The target was the Rho-GAP domain of the Rho GTPase-activating protein conundrum from Drosophila melanogaster.

Target sequence: VSINALIRRDQQVTGTDSSLVPLFLEKLIGELLRRGSREEGLLRIGGHKQKTELLYNELESTFYQNPDNLDNLFRTATVHELSSLLKRWLRELPQPLLTNELIQLFYQCHTLPSIDQMNALSILCHLLPPENRNTLRSLLSFFNIIINLKDINKMNVHNVATIMAPSMFPPRYIHPSDNNSIAEQVRMAAQCCRLTNILILRGEKLF

Starting minibinder sequence: MSDENLSESEKRKKFKKKIKKLKKDQKAFIKRMIEKGHLKSEEEVRRLRRFARRFIERMIKAFEKMIRRERRRRRRR

The predicted pose of the binder on its target:
Amino acid sequence: VSINALIRRDQQVTGTDSSLVPLFLEKLIGELLRRGSREEGLLRIGGHKQKTELLYNELESTFYQNPDNLDNLFRTATVHELSSLLKRWLRELPQPLLTNELIQLFYQCHTLPSIDQMNALSILCHLLPPENRNTLRSLLSFFNIIINLKDINKMNVHNVATIMAPSMFPPRYIHPSDNNSIAEQVRMAAQCCRLTNILILRGEKLF
Amino acid sequence: MSDENLSESEKRKKFKKKIKKLKKDQKAFIKRMIEKGHLKSEEEVRRLRRFARRFIERMIKAFEKMIRRERRRRRRR
């Protein structure tokens, strides 16, 4: 289910137009912050694989129809299962968070000098549809809260960027050809990690 | 301030200014790569310049698509 479809359904159910972030994601982030912001290795430690799969399939099969039941569903899972769910949700979106149209341009910012990468990334953030832009903004804010507690949770900016880069830049949109060598794939993954690091560090300044 | 509150004309002016800066910085970057000997042939120089131009062209196309999307949303009001 797409970000745009979730937001449209949320607006119909709640009768409000105030948020351009899926209610599912707001609740998931809230639970991760409440239960997990002080947990060592949050985002890095994986949840139970079968439980994460069940959670994801349940949400997708119901088209997130029961937002009032999200708290109950999340209560059945550990924070590590919820963090795995976040990563999977981002990876499995019908279009990537950074959109089909812009994700290659986001990636290609790696070809620019470091200072210009920040400018180009900020331009691209402003070119996103409002739903994608506000969702990205919310995610980057969440990552920065985790990083601000790194003395407790042991998750610094590099850790978060490394873990989250494949979800922010799903490989199928970055290197769609099977002809890429292993060395080339490793280089591309490193560039996505570096770009994710810049996005996190800039945070609100991108917007 | 959020760019969402800017008029179409203001958004276009701001975008043009940022793109002009990016073009200048790309040219300076390519010059430095040549001076440092990181580009070993005229073919490598031509490829990098072509890549830089295509990147800018795609940014402009994306901007125009964003403008058309915003016009459609306003008509639905």

Nothing was measured: all structures and effects on binding are a model's predictions.

## Variant 1: Q26F and R58Y

With Q26F and R58Y, the binder ranked worse than its parent, the starting design. Binder Gln26 had rested against target Leu112, while binder Arg58 had contacted target Leu105 and hydrogen-bonded to Gln108. The variant could not be placed reliably on the target, so the contacts of the two aromatic replacements were unknown. Neither was kept.

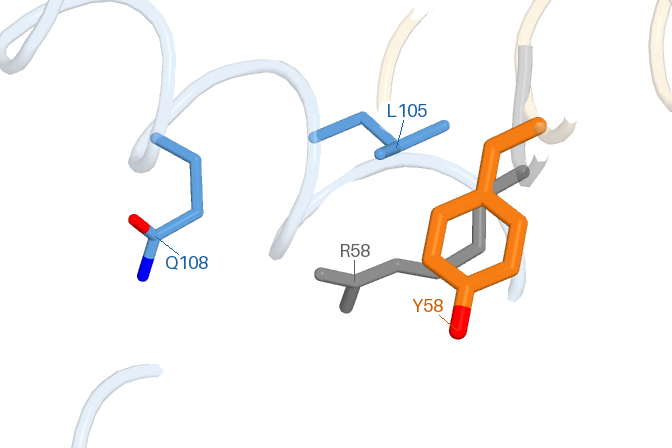
R58Y beside target Leu105 and Gln108, with the old side chain in gray, the new one in orange and target residues in blue. Throughout, dashed lines are the polar contacts of just the one model drawn; the text follows the consensus of the predictions, so the two can differ.

## Variant 2: D3Y and F55W

The predicted effect of D3Y with F55W was strongly positive. In binder helix 2, Trp55 kept the contacts of Phe55 with target Leu105, Gln108 and Leu112 and also reached Ala120. In the binder's N-terminal loop, Tyr3 lay against target His126 without the hydrogen bond Asp3 had made, and elsewhere binder Met59 gained contact with target Leu105. The larger indole may have filled a mostly hydrophobic patch more completely, although the two mutations were not tested separately. This variant became the parent.

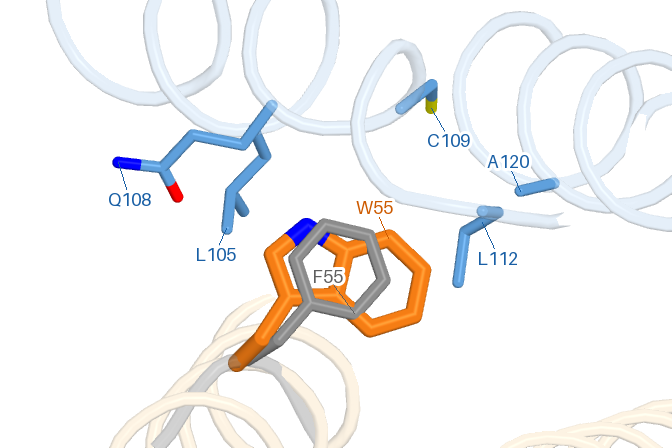
F55W among target Leu105, Gln108, Cys109, Leu112 and Ala120.

## Variant 3: K21R and F63L

Combining K21R with F63L was computed to be highly unfavorable. In the parent, binder Lys21 formed a salt bridge with target Asp116, and binder Phe63 leaned on target Leu127. The mutations preserved positive charge and hydrophobicity, respectively, yet no dependable complex emerged to show what had been disrupted.

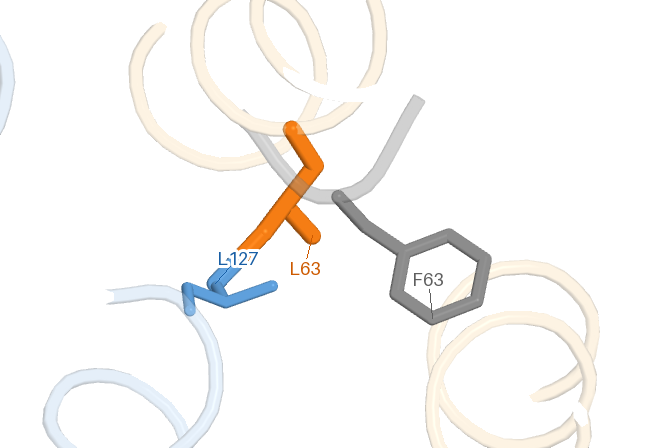
F63L next to target Leu127.

## Variant 4: Y3P and L22F

The variant carrying Y3P and L22F ranked far worse. Its position on the target was uncertain, whereas the parent had set binder Tyr3 against target His126 and binder Leu22 against target Asp116. Proline could have constrained the loop, or phenylalanine could have crowded the contact face of binder helix 1.

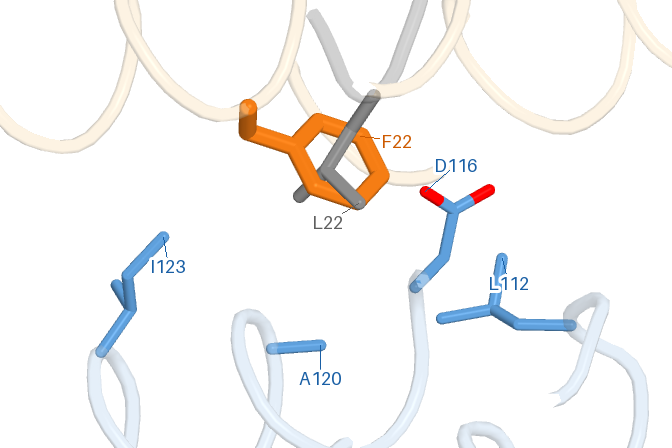
L22F with target Leu112, Asp116, Ala120 and Ile123.

## Variant 5: L22I and D25H

Together, L22I and D25H were predicted to be helpful. In binder helix 1, Asp25 had held a negative charge close to target Asp116; His25 kept the contact and formed a hydrogen bond instead. Binder Ile22 retained the leucine's contact with target Asp116 and added Ala120. Relief of charge repulsion and a closer fit plausibly outweighed the loss of binder Lys21's salt bridge to Asp116. Both mutations were carried forward into the new parent.

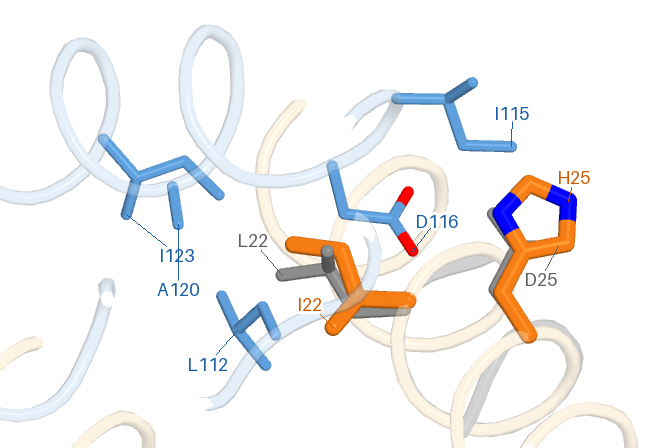
L22I and D25H near target Leu112, Ile115, Asp116, Ala120 and Ile123.

## Variant 6: K18D and E35R

K18D and E35R left the ranking about the same and were not adopted. Binder residue 18 touched target Ile123 as either lysine or aspartate, while binder residue 35 made no lasting contact in either form. Binder Glu4 switched its salt bridge from target Arg133 to Arg137. A new hydrogen bond from binder Ser2 to the backbone of target Phe207, and contact between binder Met59 and target Leu127, brought no evident net gain.

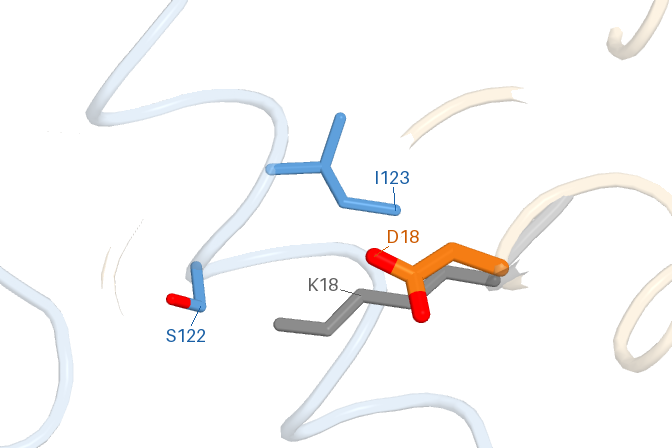
K18D beside target Ser122 and Ile123.

## Variant 7: K18D and E70D

Paired with E70D, K18D was predicted to be harmless but offered no advantage, so the parent stood. Binder Asp18 again met target Ile123, and binder Glu4 again moved from target Arg133 to Arg137. Neither glutamate nor aspartate at binder position 70 engaged the target consistently, which may explain why shortening that side chain was tolerated.

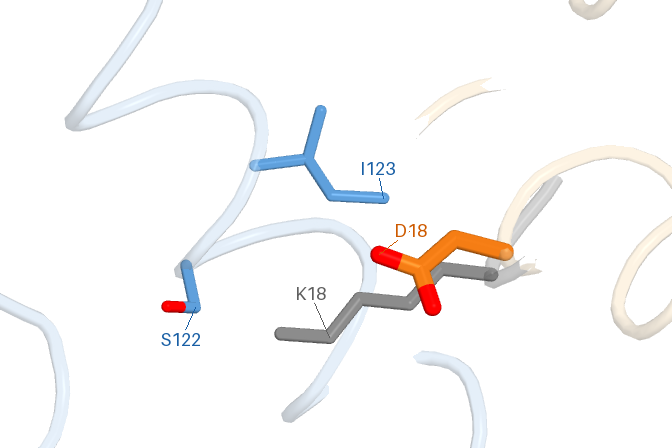
K18D with target Ser122 and Ile123.

## Variant 8: H25K and K65R

H25K and K65R had a strongly negative predicted effect. The parent's His25 had hydrogen-bonded to target Asp116, and its Lys65 had formed a salt bridge with target Glu101. Both replacements could in principle pair with those acids, but the model found no convincing arrangement for the complex. Complementary charge alone appeared insufficient at one or both sites.

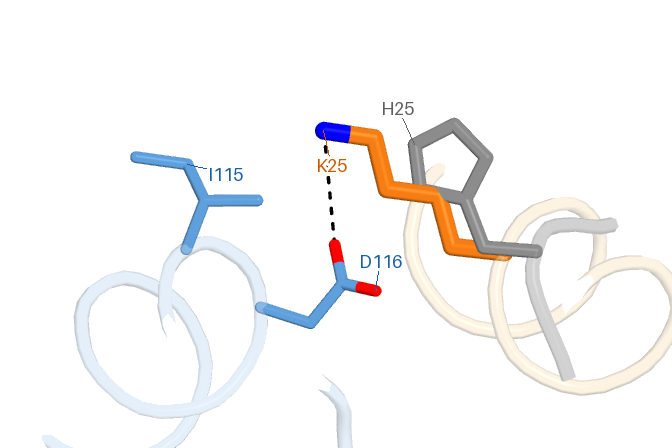
H25K near target Ile115 and Asp116.

## Variant 9: K18D and A62H

The combination of K18D and A62H was computed to be roughly neutral and was not retained. Binder Ala62 had only grazed target Glu101, Leu102 and Leu127; His62 settled against the first two, while binder Lys65 lost its salt bridge to Glu101. Binder Asp18 stayed on target Ile123, now joined by binder Tyr3, and the binder's Ser2 and Glu4 changed as in variant 6. The gains and losses may have offset one another.

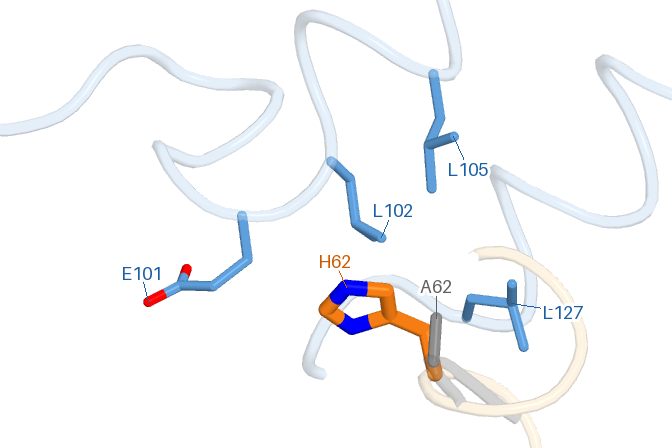
A62H among target Glu101, Leu102, Leu105 and Leu127.

## Variant 10: K18Y and R69K

Introducing K18Y and R69K was predicted to be very harmful. Binder Arg69 had hydrogen-bonded to the backbone of target Leu127 and Leu128 and touched Pro129, despite lying near the like-charged Arg133. Lys69 held no stable contact, suggesting that its amine could not replace the broader guanidinium group. Binder Tyr18 kept target Ile123 and added Asn119, but binder Phe29 lost target Pro113, and binder Arg73 lost its salt bridge with target Glu131.

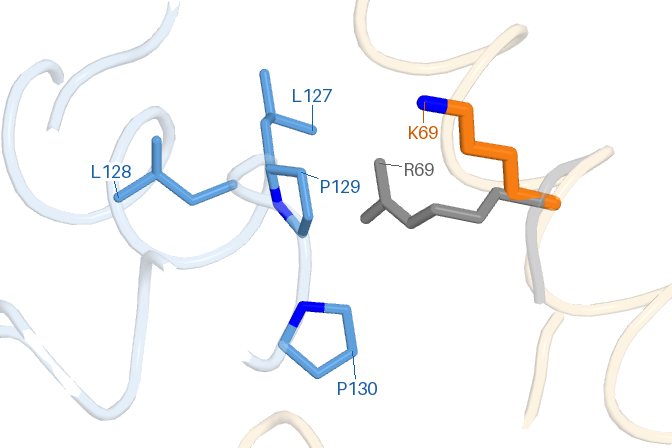
R69K alongside target Leu127, Leu128, Pro129 and Pro130.

## Variant 11: Y3D and F63W

With Y3D and F63W, the design ranked far worse than the parent. Binder Asp3 still touched target His126, and binder Trp63 still touched target Leu127, so the contacts did not explain the decline. Either the return to the starting aspartate or the bulkier ring could have been responsible.

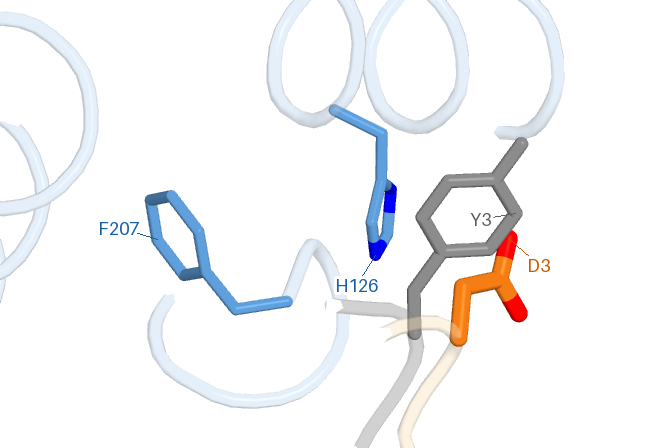
Y3D beside target His126 and Phe207.

## Variant 12: E4K and W55F

E4K together with W55F was computed to be strongly unfavorable. Reversing the charge of binder Glu4 removed its salt bridge with target Arg133 and left Lys4 without a regular partner. Binder Phe55 kept target Leu105, Gln108 and Leu112, but lost both Ala120 and the hydrogen bond that Trp55 made to the Leu105 backbone in this parent. Phenylalanine has no ring NH to donate. The result was consistent with a role for the indole, though the lost salt bridge could also have contributed.

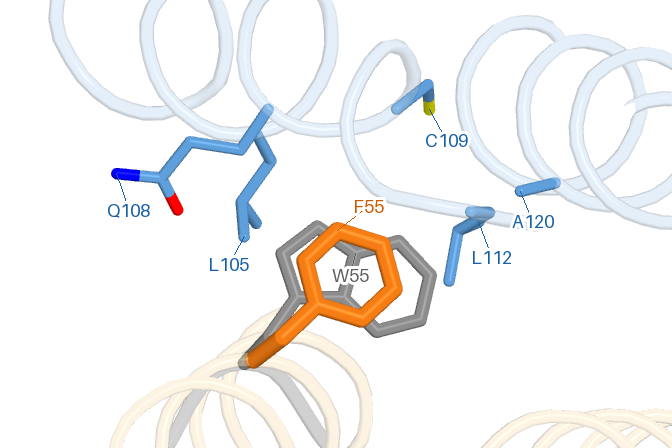
W55F with target Leu105, Gln108, Cys109, Leu112 and Ala120.

## Variant 13: Y3F and F29I

For Y3F with F29I, the predicted effect was large and negative. Binder Phe3 remained against target His126, and binder Ile29 against target Pro113. The tyrosine hydroxyl or the favorable stacking of an aromatic ring on proline may have mattered, but the unchanged contact partners gave no explanation.

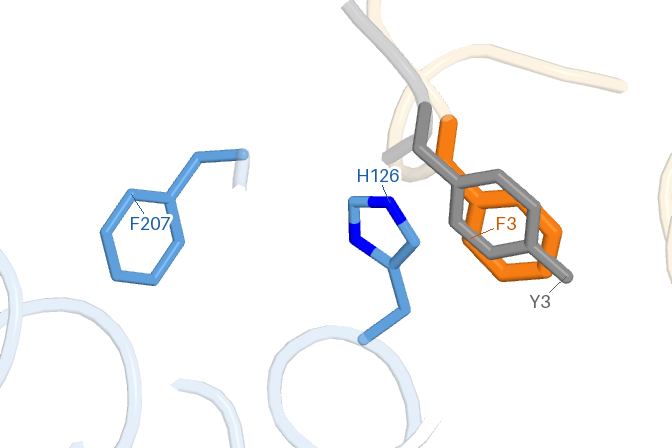
Y3F near target His126 and Phe207.

## Variant 14: I22Y and R58H

The I22Y and R58H variant ranked far worse and yielded no trustworthy bound structure. Binder Ile22 had fitted against target Asp116 and Ala120, where tyrosine may have been too large. Histidine at binder position 58 might also have been too short to reproduce the arginine's contacts with target Leu105 and Gln108.

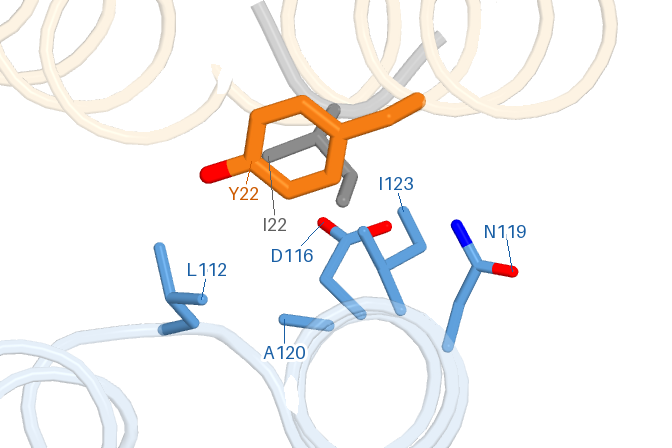
I22Y among target Leu112, Asp116, Asn119, Ala120 and Ile123.

## Variant 15: F51N and R58Y

F51N and R58Y were predicted to be harmless, ranking about level with the parent, which was retained. Binder Asn51 gave up the phenylalanine's contacts with target Gln108 and Thr111. Binder Tyr58 stayed on target Leu105 without the hydrogen bond to Gln108, and binder Trp55 also lost touch with Gln108. These contacts therefore appeared dispensable in this combination. The tolerance of R58Y cast suspicion on Q26F in variant 1, although the parents differed.

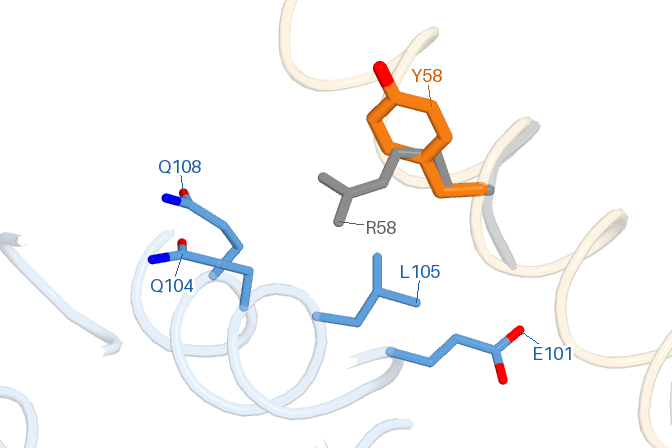
R58Y with target Glu101, Gln104, Leu105 and Gln108.

## Variant 16: I22Y and F63V

Pairing I22Y with F63V was computed to be highly unfavorable. The parent's Ile22 had contacted target Asp116 and Ala120, and its Phe63 target Leu127, but the variant's binding mode was unresolved. Crowding at position 22 or poorer coverage of Leu127 by the small valine would fit the earlier results, though neither was isolated.

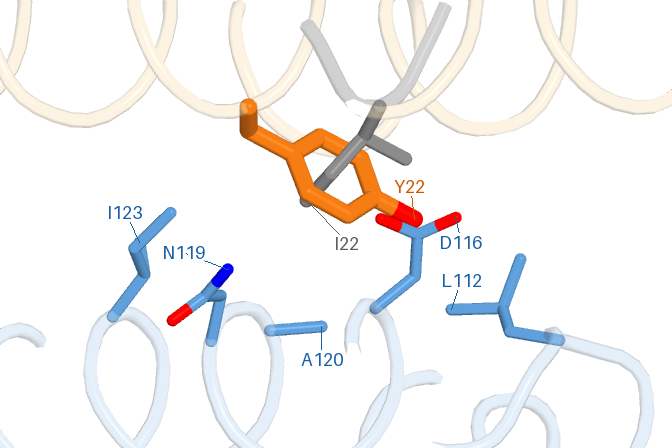
I22Y beside target Leu112, Asp116, Asn119, Ala120 and Ile123.

## Final design and target preferences

The best design was variant 5, which carried D3Y, L22I, D25H and F55W. It ranked far better than the starting design, and its interface was predicted with confidence.

Final sequence: MSYENLSESEKRKKFKKKIKKIKKHQKAFIKRMIEKGHLKSEEEVRRLRRFARRWIERMIKAFEKMIRRERRRRRRR

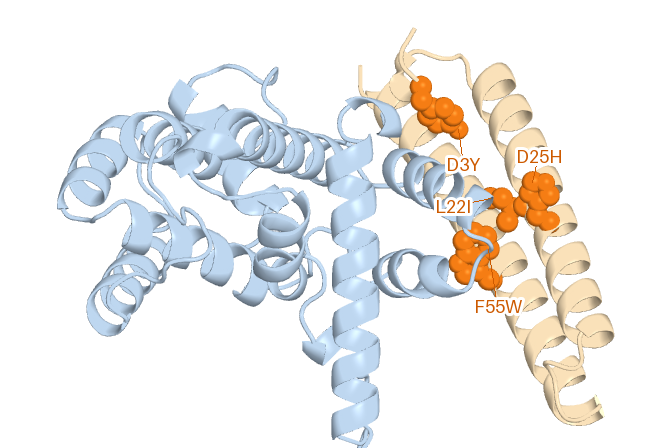
The whole final complex, with the target in pale blue, the binder in pale orange and side chains that differ from the start as orange spheres.

The predictions favored a hydrophobic center with well-fitted side chains. Binder Trp55 covered target Leu105, Leu112 and Ala120 while donating a hydrogen bond to the target backbone. The binder's Phe15, Met59, Phe63 and Met66 together covered target Ile123, Leu124 and Leu127. Opposite target Asp116, the preferred binder pair was a compact, branched Ile22 and a hydrogen-bonding His25.

Around that center, the favored binder placed Tyr3 on target His126, Phe29 on target Pro113 and an acidic residue 4 near target Arg133. It also kept Arg69 for hydrogen bonding to the backbone of target Leu127 and Leu128. Binder positions 18, 35, 51, 58, 62 and 70 each accepted a substitution without a clear net effect.

The predictions argued against variants with an aromatic residue at binder position 22, lysine at 4, 25 or 69, or replacements for Tyr3, Phe29, Trp55 or Phe63. Because mutations always came in pairs, these preferences remained inferences about individual sites. Even conservative exchanges accompanied large predicted losses, so the modelled interface favored keeping the shape and hydrogen-bonding groups of these side chains as well as their charge or hydrophobicity.